User: The target is a 4-vinyl reductase 4VR domain-containing protein from the Parcubacteria group.

Target sequence: MINKDYNPPTTSSPTKVGVPELENLMKIKGEVKGVVFQTDADYILKKEGEQGLKKLEKRIKELGYPIDYRKGKALDLHPIGLRVISLLLIKDTFDWSDEEIRNMGYTAPTTSFIVKLLMKFFVSFMKFMSVVPGYWEKHYTAGNLEAINLNDKTKDATLHLKDIKIHPLFCLYLEGYFERMYQFVVGKEGGCRETECMFKGDPYHEYVLKLKK

Starting binder: MSKAELRAMSRDELIELLRRVIERYRRSGKVSERDLFDFSIILDFAENGILSDEPIAMAIFLLIHR

Structure prediction before any mutation:
């Protein structure tokens, strides 16, 4: 459930990077595995180099939220707020577009050679969709991700992320992430678009998975 | 173990071997926590029927020969 002390954004636009805004984000209920920061580091190193990552680490530390992106403990749990602060500072520090945040999410599933290789050998679309809730729970301790409206002929599916309201930037990241995971199952023609958004007044987040035409 | 030996194993044998190899790594401390997280995803996919026998065998082969 959403922490009642958390004051979520009223629009889908990113919030400002200031002390009150960052303290507010830390009130988001739930935790995330530290592996997400190492995944972000892989992308940041490719796009902005070592100097870019060091600049980001220094800036976040100076704001009071130090993150060791590369050497932190991947299995440790961190507040979801720290995940959001990281995304905000990445976007702000490098002046990235929303599309770049989406692309960071799209790239994330490919950061492990072993995982990427193994996903090429999926048994079936229906089996893959059946593990969606458990896959979310490997990363996050709050929220519920469900796969519904499955059609094995068309390879259509719908994802619902319920009982958690994180941040609009994270919605973009997830859209990219879900698209890439879907493409491992259905190929490069797999697409993902968010069609319902809690920051736009909807009761949950909805992502539609469909083959592109 | 060779790829041929792994390919000759049943699915249940492959999954059990994968569990044992991953647990050996966890106890040894010779792999990063990031690697352990990735291994846990592979094991979950194997146990839930997402992966056919070939990718499970290949995952074991790669882990044994790291």
């Amino acid at each position: 459930m959403i922490n009642k002390d958390y004051n979520p954004p009223t629009t889908s636009s990113p919030t400002k990077v200031g002390v009150p805004e960052l303290e507010n984000l830390m009130k988001i209920k739930g935790e995330v595995k530290g592996v997400v920061f190492q995944t972000d580091a892989d992308y940041i190193l490719k796009k902005e180099g070592e100097q870019g990552l060091k600049k980001l680490e220094k800036r976040i530390k100076e704001l009071g939220y130090p993150i060791d992106y590369r050497k932190g403990k991947a299995l440790d749990l961190h507040p979801i707020g720290l995940r959001v602060i990281s995304l905000l500072l990445i976007k702000d520090t490098f002046d990235w577009s929303d599309e770049e945040i989406r692309n960071m999410g799209y790239t994330a599933p490919t950061t492990s050679f072993i995982v990427k290789l193994l996903m090429k050998f999926f048994v079936s679309f229906m089996k893959f969709m059946s593990v969606v809730p458990g896959y979310w729970e490997k990363h996050y301790t709050a929220g519920n991700l469900e796969a519904i409206n499955l059609n094995d002929k068309t390879k259509d599916a719908t994802l619902h992320l319920k009982d958690i309201k994180i941040h609009p930037l994270f919605c973009l990241y997830l859209e990219g992430y879900f698209e890439r995971m879907y493409q491992f199952v259905v190929g490069k023609e797999g697409g993902c678009r968010e069609t319902e958004c809690m920051f736009k007044g909807d009761p949950y987040h909805e992502y539609v998975l469909k083959l592109k035409k | 173990m060779s790829k041929a030996e792994l390919r000759a194993m049943s699915r249940d044998e492959l999954i059990e071997l994968l569990r044992r190899v991953i647990e050996r790594y966890r106890r040894s401390g010779k792999v990063s926590e990031r690697d352990l997280f990735d291994f846990s995803i592979i094991l979950d996919f194997a146990e839930n029927g997402i992966l056919s026998d070939e990718p499970i065998a290949m995952a074991i082969f790669l882990l044994i020969h790291r």

All structures and binding outcomes here are computed predictions, not measurements.

Does Glu33Arg + Arg34Ile + Leu51Ile in the binder damage the interface? Glu33 hydrogen-bonds to the backbone of target Ala74 and Leu75, Arg34 bonds with target Asp42 and Thr111, and Leu51 grazes target Leu118.

Reply: Yes, predicted binding suffers greatly against the starting design, our reference. No reliable pose emerges. Lost polar bonds are a plausible cause, but no single change can be blamed.

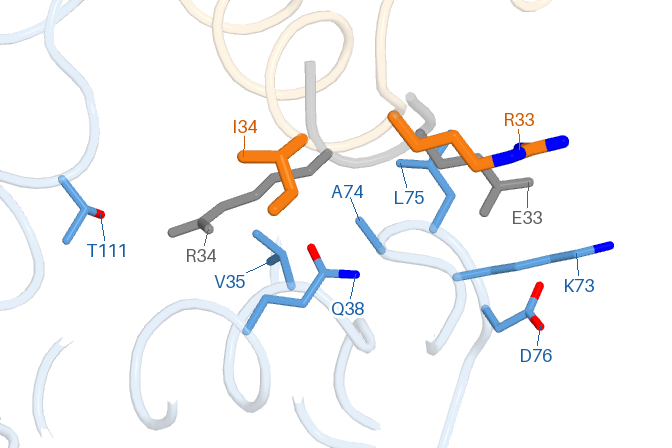
Glu33Arg + Arg34Ile near target Gln38, Ala74 and Leu75, with old side chains gray, new ones orange and target residues blue. Only one of the repeated predictions is pictured each time, with dashes for its possible hydrogen bonds; the text follows the consensus of the predictions, so the two can differ.

User: True or false: Arg34Leu alone, replacing the salt-bridge partner of target Asp42, loosens binding.

Reply: True, it is predicted to bind less tightly. Leucine still lies against target Gln38, but cannot bond with Asp42 or Thr111, which probably explains the loss.

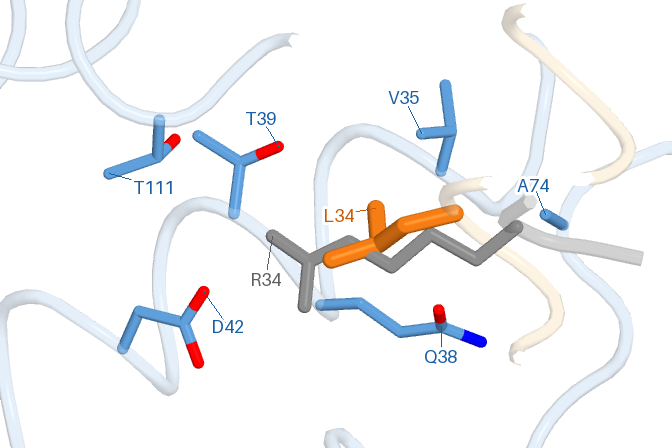
Arg34Leu near target Gln38, Asp42 and Thr111.

User: Does the binder attach better after Arg34Ser + Leu63Phe + Arg66Met? Besides Arg34's bonds, there is only Leu63 brushing target Ile114; Arg66 has no lasting contact.

Reply: No, modelled attachment is worse, and the pose is uncertain. Serine is short and uncharged, so it probably cannot replace arginine, though the other changes may contribute.

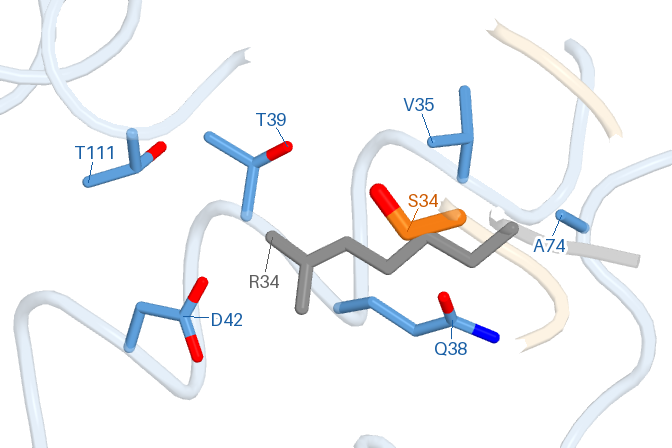
Arg34Ser near target Asp42 and Thr111.

User: Is Ile41Asp + Leu51Gln harmful? Ile41, on the binder's third helix, rests against target Tyr135 and Lys138, while loop residue Leu51 skims target Leu118 and Val123.

Reply: Yes, predicted binding falls sharply, with no dependable pose. Both changes put polar groups against largely nonpolar surface, which may be costly.

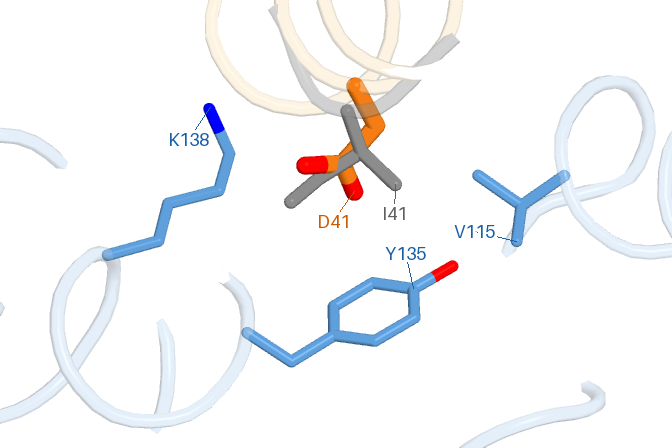
Ile41Asp near target Tyr135 and Lys138.

User: True or false: the Glu33Leu mutant binds less tightly. Glu33 holds the target's Ala74 and Leu75 backbone, but sits near its like-charged Asp76.

Reply: True, the predicted loss is large, and the binder finds no convincing placement. Leucine's side chain cannot accept hydrogen bonds, which apparently matters more than relieving repulsion.

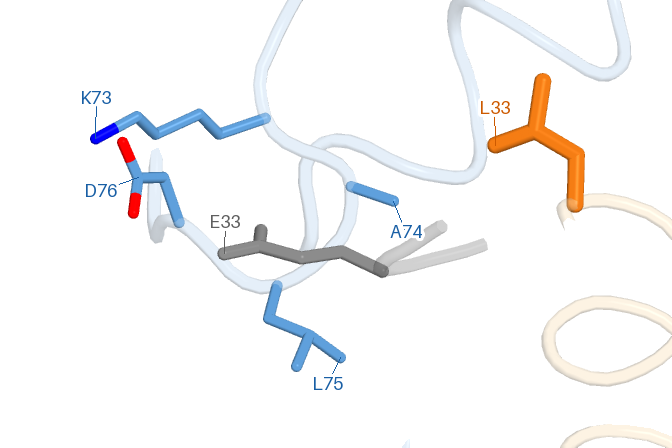
Glu33Leu, laid onto the earlier pose, near target Ala74, Leu75 and Asp76.

User: Does Phe39His + Asp44Asn improve attachment? Phe39 just reaches target Ile114, and Asp44 forms a salt bridge with target Lys138.

Reply: No, the model has it attaching less well. Neither new residue keeps a steady contact, and binder Glu33 lets go of target Leu75. The missing salt bridge is a likely contributor.

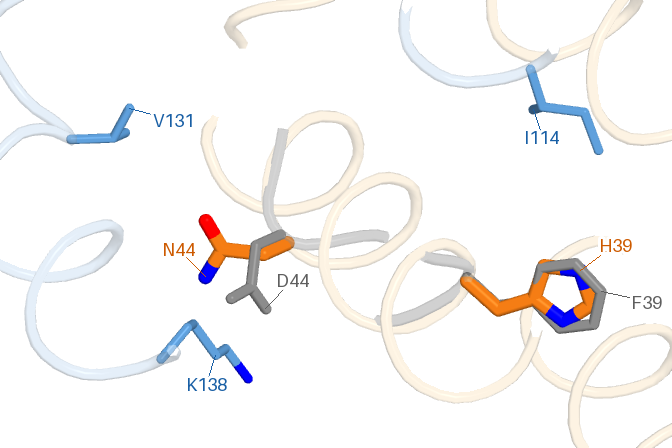
Phe39His + Asp44Asn near target Ile114 and Lys138.

User: Does Asp38Gly + Asp44Glu hurt the interface? Asp38 hydrogen-bonds to target Ser112, and Asp44 pairs with target Lys138.

Reply: No, binding likely holds. Glu44 preserves the salt bridge, while Gly38 only grazes target Val115, suggesting the Ser112 bond is dispensable. The reference stays.

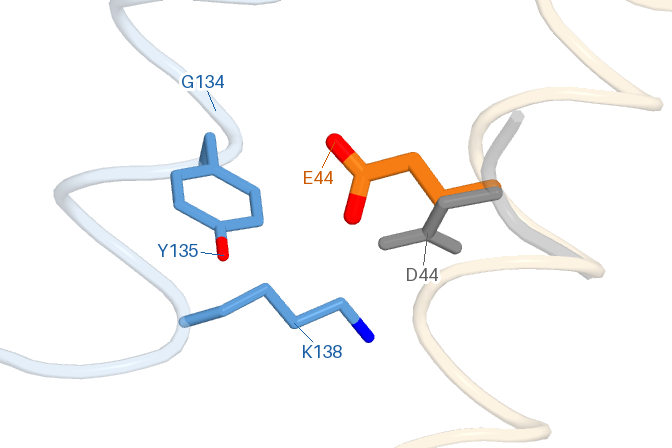
Asp44Glu near target Tyr135 and Lys138.

User: True or false: Asp38Thr + Phe45Ile + Leu62Ala weakens binding. Asp38 bonds to target Ser112, Phe45 leans on target Val131 and Tyr135, and Leu62 brushes target Leu117.

Reply: False, predicted binding is roughly equal, so the reference stands. Thr38 meets target Phe113 and Ile114, Ile45 meets target Phe122 and Val131, and Ala62 loses touch. New hydrophobic contacts may offset the losses.

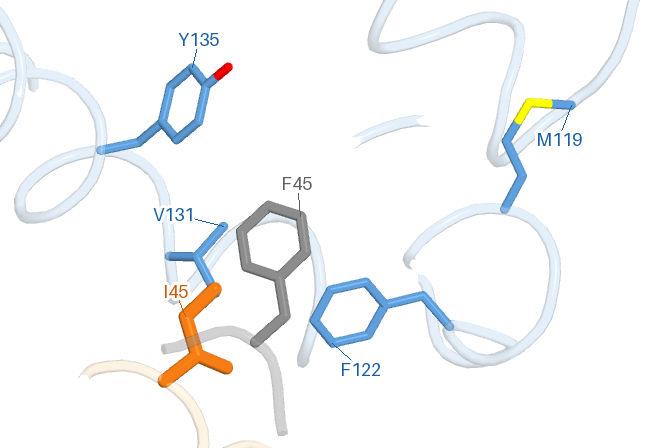
Phe45Ile near target Phe122, Val131 and Tyr135.

User: Is attachment better with Phe45Gln, replacing the ring against target Val131 and Tyr135?

Reply: No, it is predicted to be far worse, without a trustworthy pose. Since isoleucine is tolerated in the previous mutant, this spot seems to need a hydrophobic side chain, though not necessarily a ring.

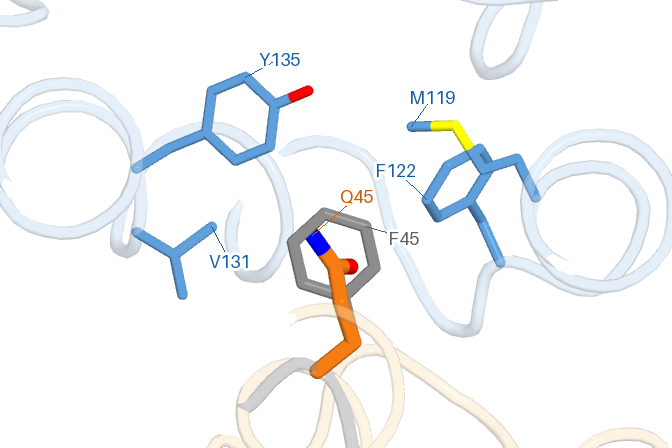
Phe45Gln, laid onto the earlier pose, near target Val131 and Tyr135.

User: Does Ile50Val damage the interface? Ile50, in a binder loop, touches target Phe122 and Val131.

Reply: No, it likely benefits binding, and this mutant becomes the reference. Valine keeps both contacts, adds target Lys127 and makes a backbone-to-backbone hydrogen bond with target Val123. The smaller side chain may let the loop settle closer.

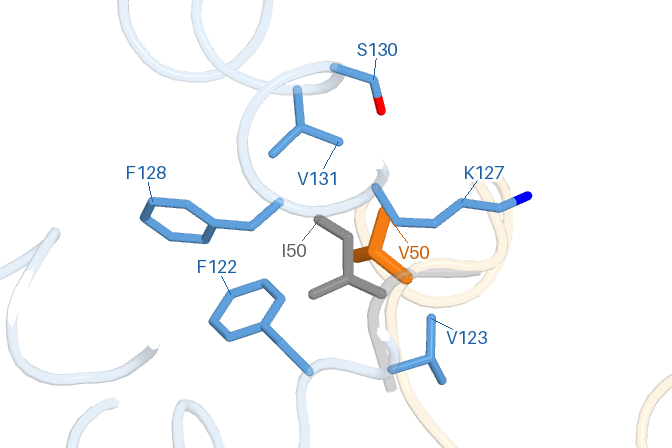
Ile50Val near target Phe122, Val123, Lys127 and Val131.

User: True or false: Asp35Glu + Ile41Thr + Pro55Ala loosens binding. Asp35 skims target Ile114, Ile41 contacts target Tyr135 and Lys138, and Pro55 contacts target Leu118 and Phe121.

Reply: False, modelled binding is tighter, and all three carry into the new reference. Thr41 keeps both partners, Ala55 keeps Phe121, and Glu35 has no steady contact. Binder Phe37 gains target Lys33, but the contacts do not clearly explain the improvement.

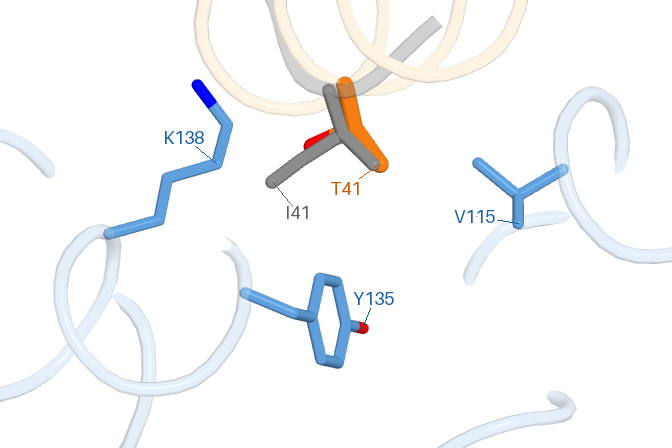
Ile41Thr near target Tyr135 and Lys138.

User: Does Arg34Gln make the binder attach better? Arg34 currently lies against target Gln38 and pairs with target Asp42.

Reply: No, predicted attachment is much poorer. Gln34 touches target Val35 and hydrogen-bonds to Gln38 and Thr111, but the salt bridge goes, and binder Glu33 loses target Leu75. Neutral hydrogen bonds seem a poor substitute.

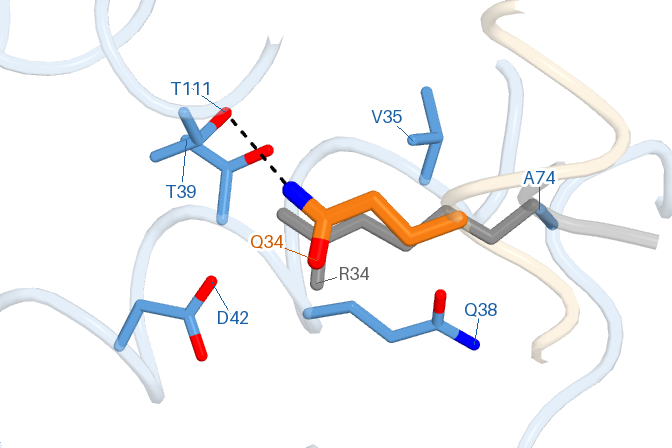
Arg34Gln near target Val35, Gln38, Asp42 and Thr111.

User: Is Arg34Asp + Val50Ile + Ser52Leu damaging? Arg34 pairs with target Asp42, Val50 nestles against target Lys127, Phe128 and Val131, and Ser52 has no stable partner.

Reply: Yes, binding likely suffers badly, and no reliable pose appears. Asp34 would probably repel target Asp42, and Ile50 undoes an earlier gain, but their effects cannot be separated.

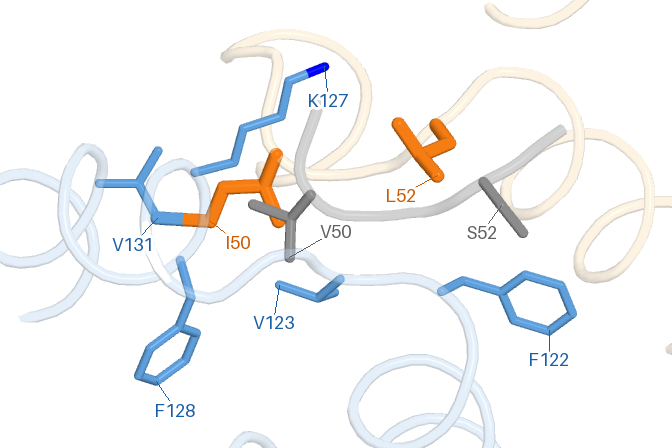
Val50Ile + Ser52Leu near target Lys127, Phe128 and Val131.

User: True or false: Val50Glu, at that same contact with target Lys127, Phe128 and Val131, binds less tightly.

Reply: True, predicted binding weakens. Glu50 gains a salt bridge with Lys127 and keeps Val131, but loses Phe128, while binder Glu33 releases target Leu75. A compact nonpolar fit appears to be worth more than the charge pair.

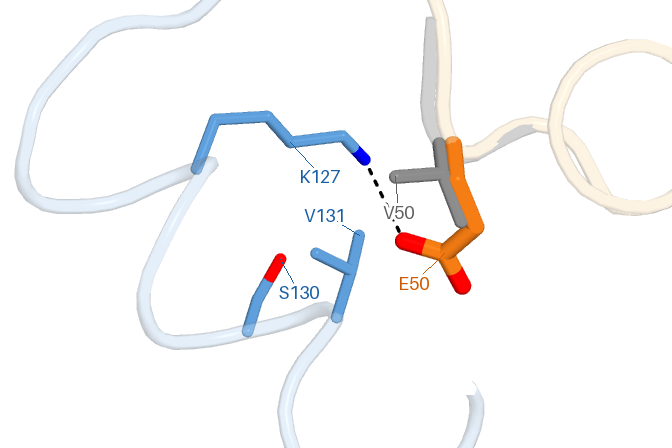
Val50Glu, with the old binder laid onto the new pose, near target Lys127 and Val131.

User: Does Glu33Asp + Arg34Asn improve attachment? These positions hold the target's Ala74 and Leu75 backbone and its Asp42, respectively.

Reply: No, computed attachment is far weaker. Asp33 merely touches Ala74, and Asn34 only hydrogen-bonds to target Gln38. Both are probably too short for the original bonds, and asparagine also lacks the charge.

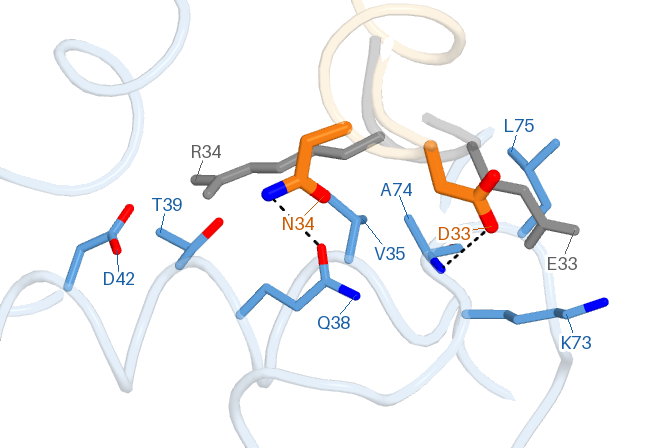
Glu33Asp + Arg34Asn near target Gln38, Asp42, Ala74 and Leu75.

User: Does Ile42Val + Met58Glu harm the interface? Ile42 sits against target Ile114 and Leu118, and Met58, on the binder's fourth helix, against target Phe121.

Reply: No, it likely helps binding, and both changes enter the reference. Val42 contacts target Phe113, Ile114 and Leu117. Glu58 keeps Phe121, adds Leu117 and forms a salt bridge with target Lys120. Broader packing, the charge pair or both could be responsible.

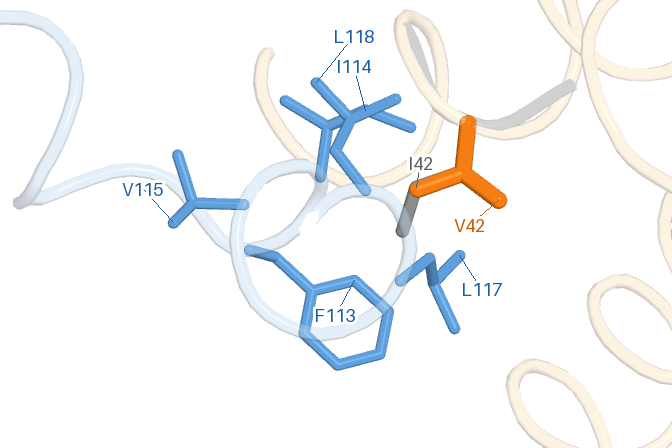
Ile42Val near target Phe113, Ile114, Leu117 and Leu118.

User: True or false: Arg34Gln weakens this updated reference, where Arg34 bonds with target Asp42 and Thr111.

Reply: True, the predicted drop is again large. Gln34 rests on target Val35 and Gln38 without either bond, so gains elsewhere apparently cannot cover for arginine.

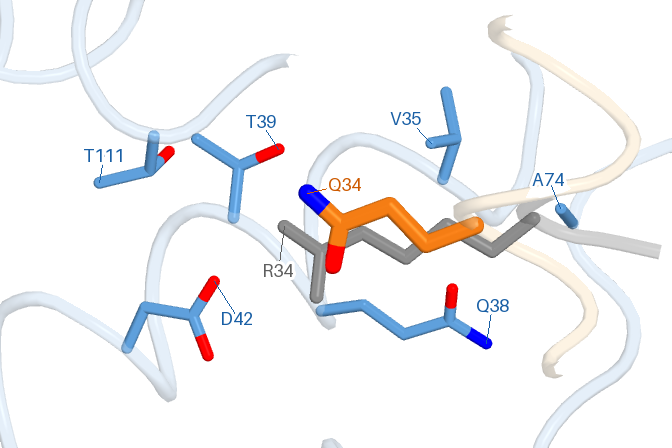
Arg34Gln near target Val35, Gln38 and Asp42.

User: Is attachment better after Arg26His + Arg34Lys + Leu51Val? Arg26 has no lasting contact, Arg34 bonds with target Asp42 and Thr111, and Leu51 now touches target Ile114 and Leu117.

Reply: No, it is predicted to be much worse. Lys34 touches target Val35 and Gln38 but makes neither bond, Val51 shifts to target Leu118 and Phe122, and His26 makes no steady contact. Positive charge alone may not suffice at position 34, though lysine is not tested by itself.

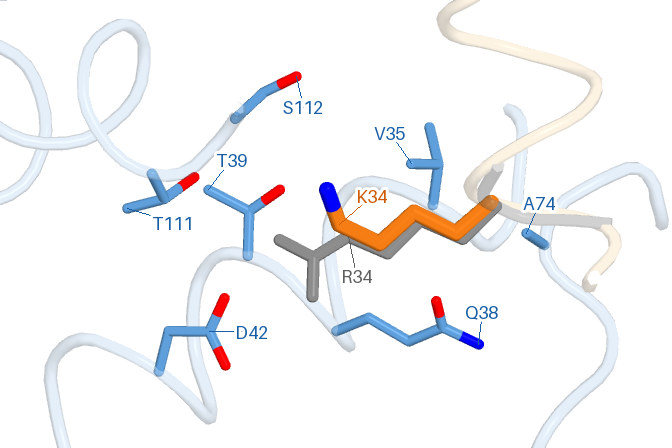
Arg34Lys near target Gln38, Asp42 and Thr111.

User: Which design is best overall, and what does this target want?

Reply: The best carries Asp35Glu + Ile41Thr + Ile42Val + Ile50Val + Pro55Ala + Met58Glu. It is predicted to bind far better than the start, with a confidently modelled interface.

Final binder: MSKAELRAMSRDELIELLRRVIERYRRSGKVSERELFDFSTVLDFAENGVLSDEAIAEAIFLLIHR

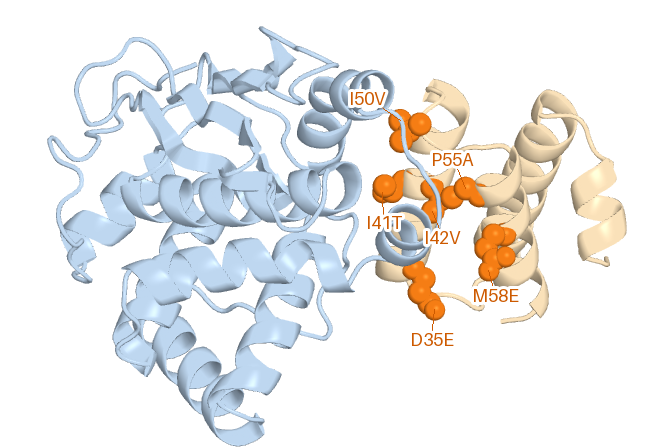
The final complex, with the target pale blue, the binder pale orange and side chains that differ from the start as orange spheres.

The predictions favor two polar anchors on the binder: Glu33, reaching the backbone of target Ala74 and Leu75, and Arg34, bonding with target Asp42 and Thr111. Every mutant that replaces either fares worse.

They also favor hydrophobic contact along the target's helices: a nonpolar residue like Phe45 against target Val131 and Tyr135, and compact Val50 beside target Phe128. Binder Phe37 covers target Val35, Leu75 and His139, but is never varied. An acid at binder position 44 suits target Lys138. Val42 against target Ile114 and Glu58 beside target Lys120 are supported only as a pair, and Thr41 and Ala55 only together with Glu35.

The changes to avoid, by these predictions, are shortening or neutralizing the anchors and placing polar side chains at binder positions 45 or 50, even where a new salt bridge is available.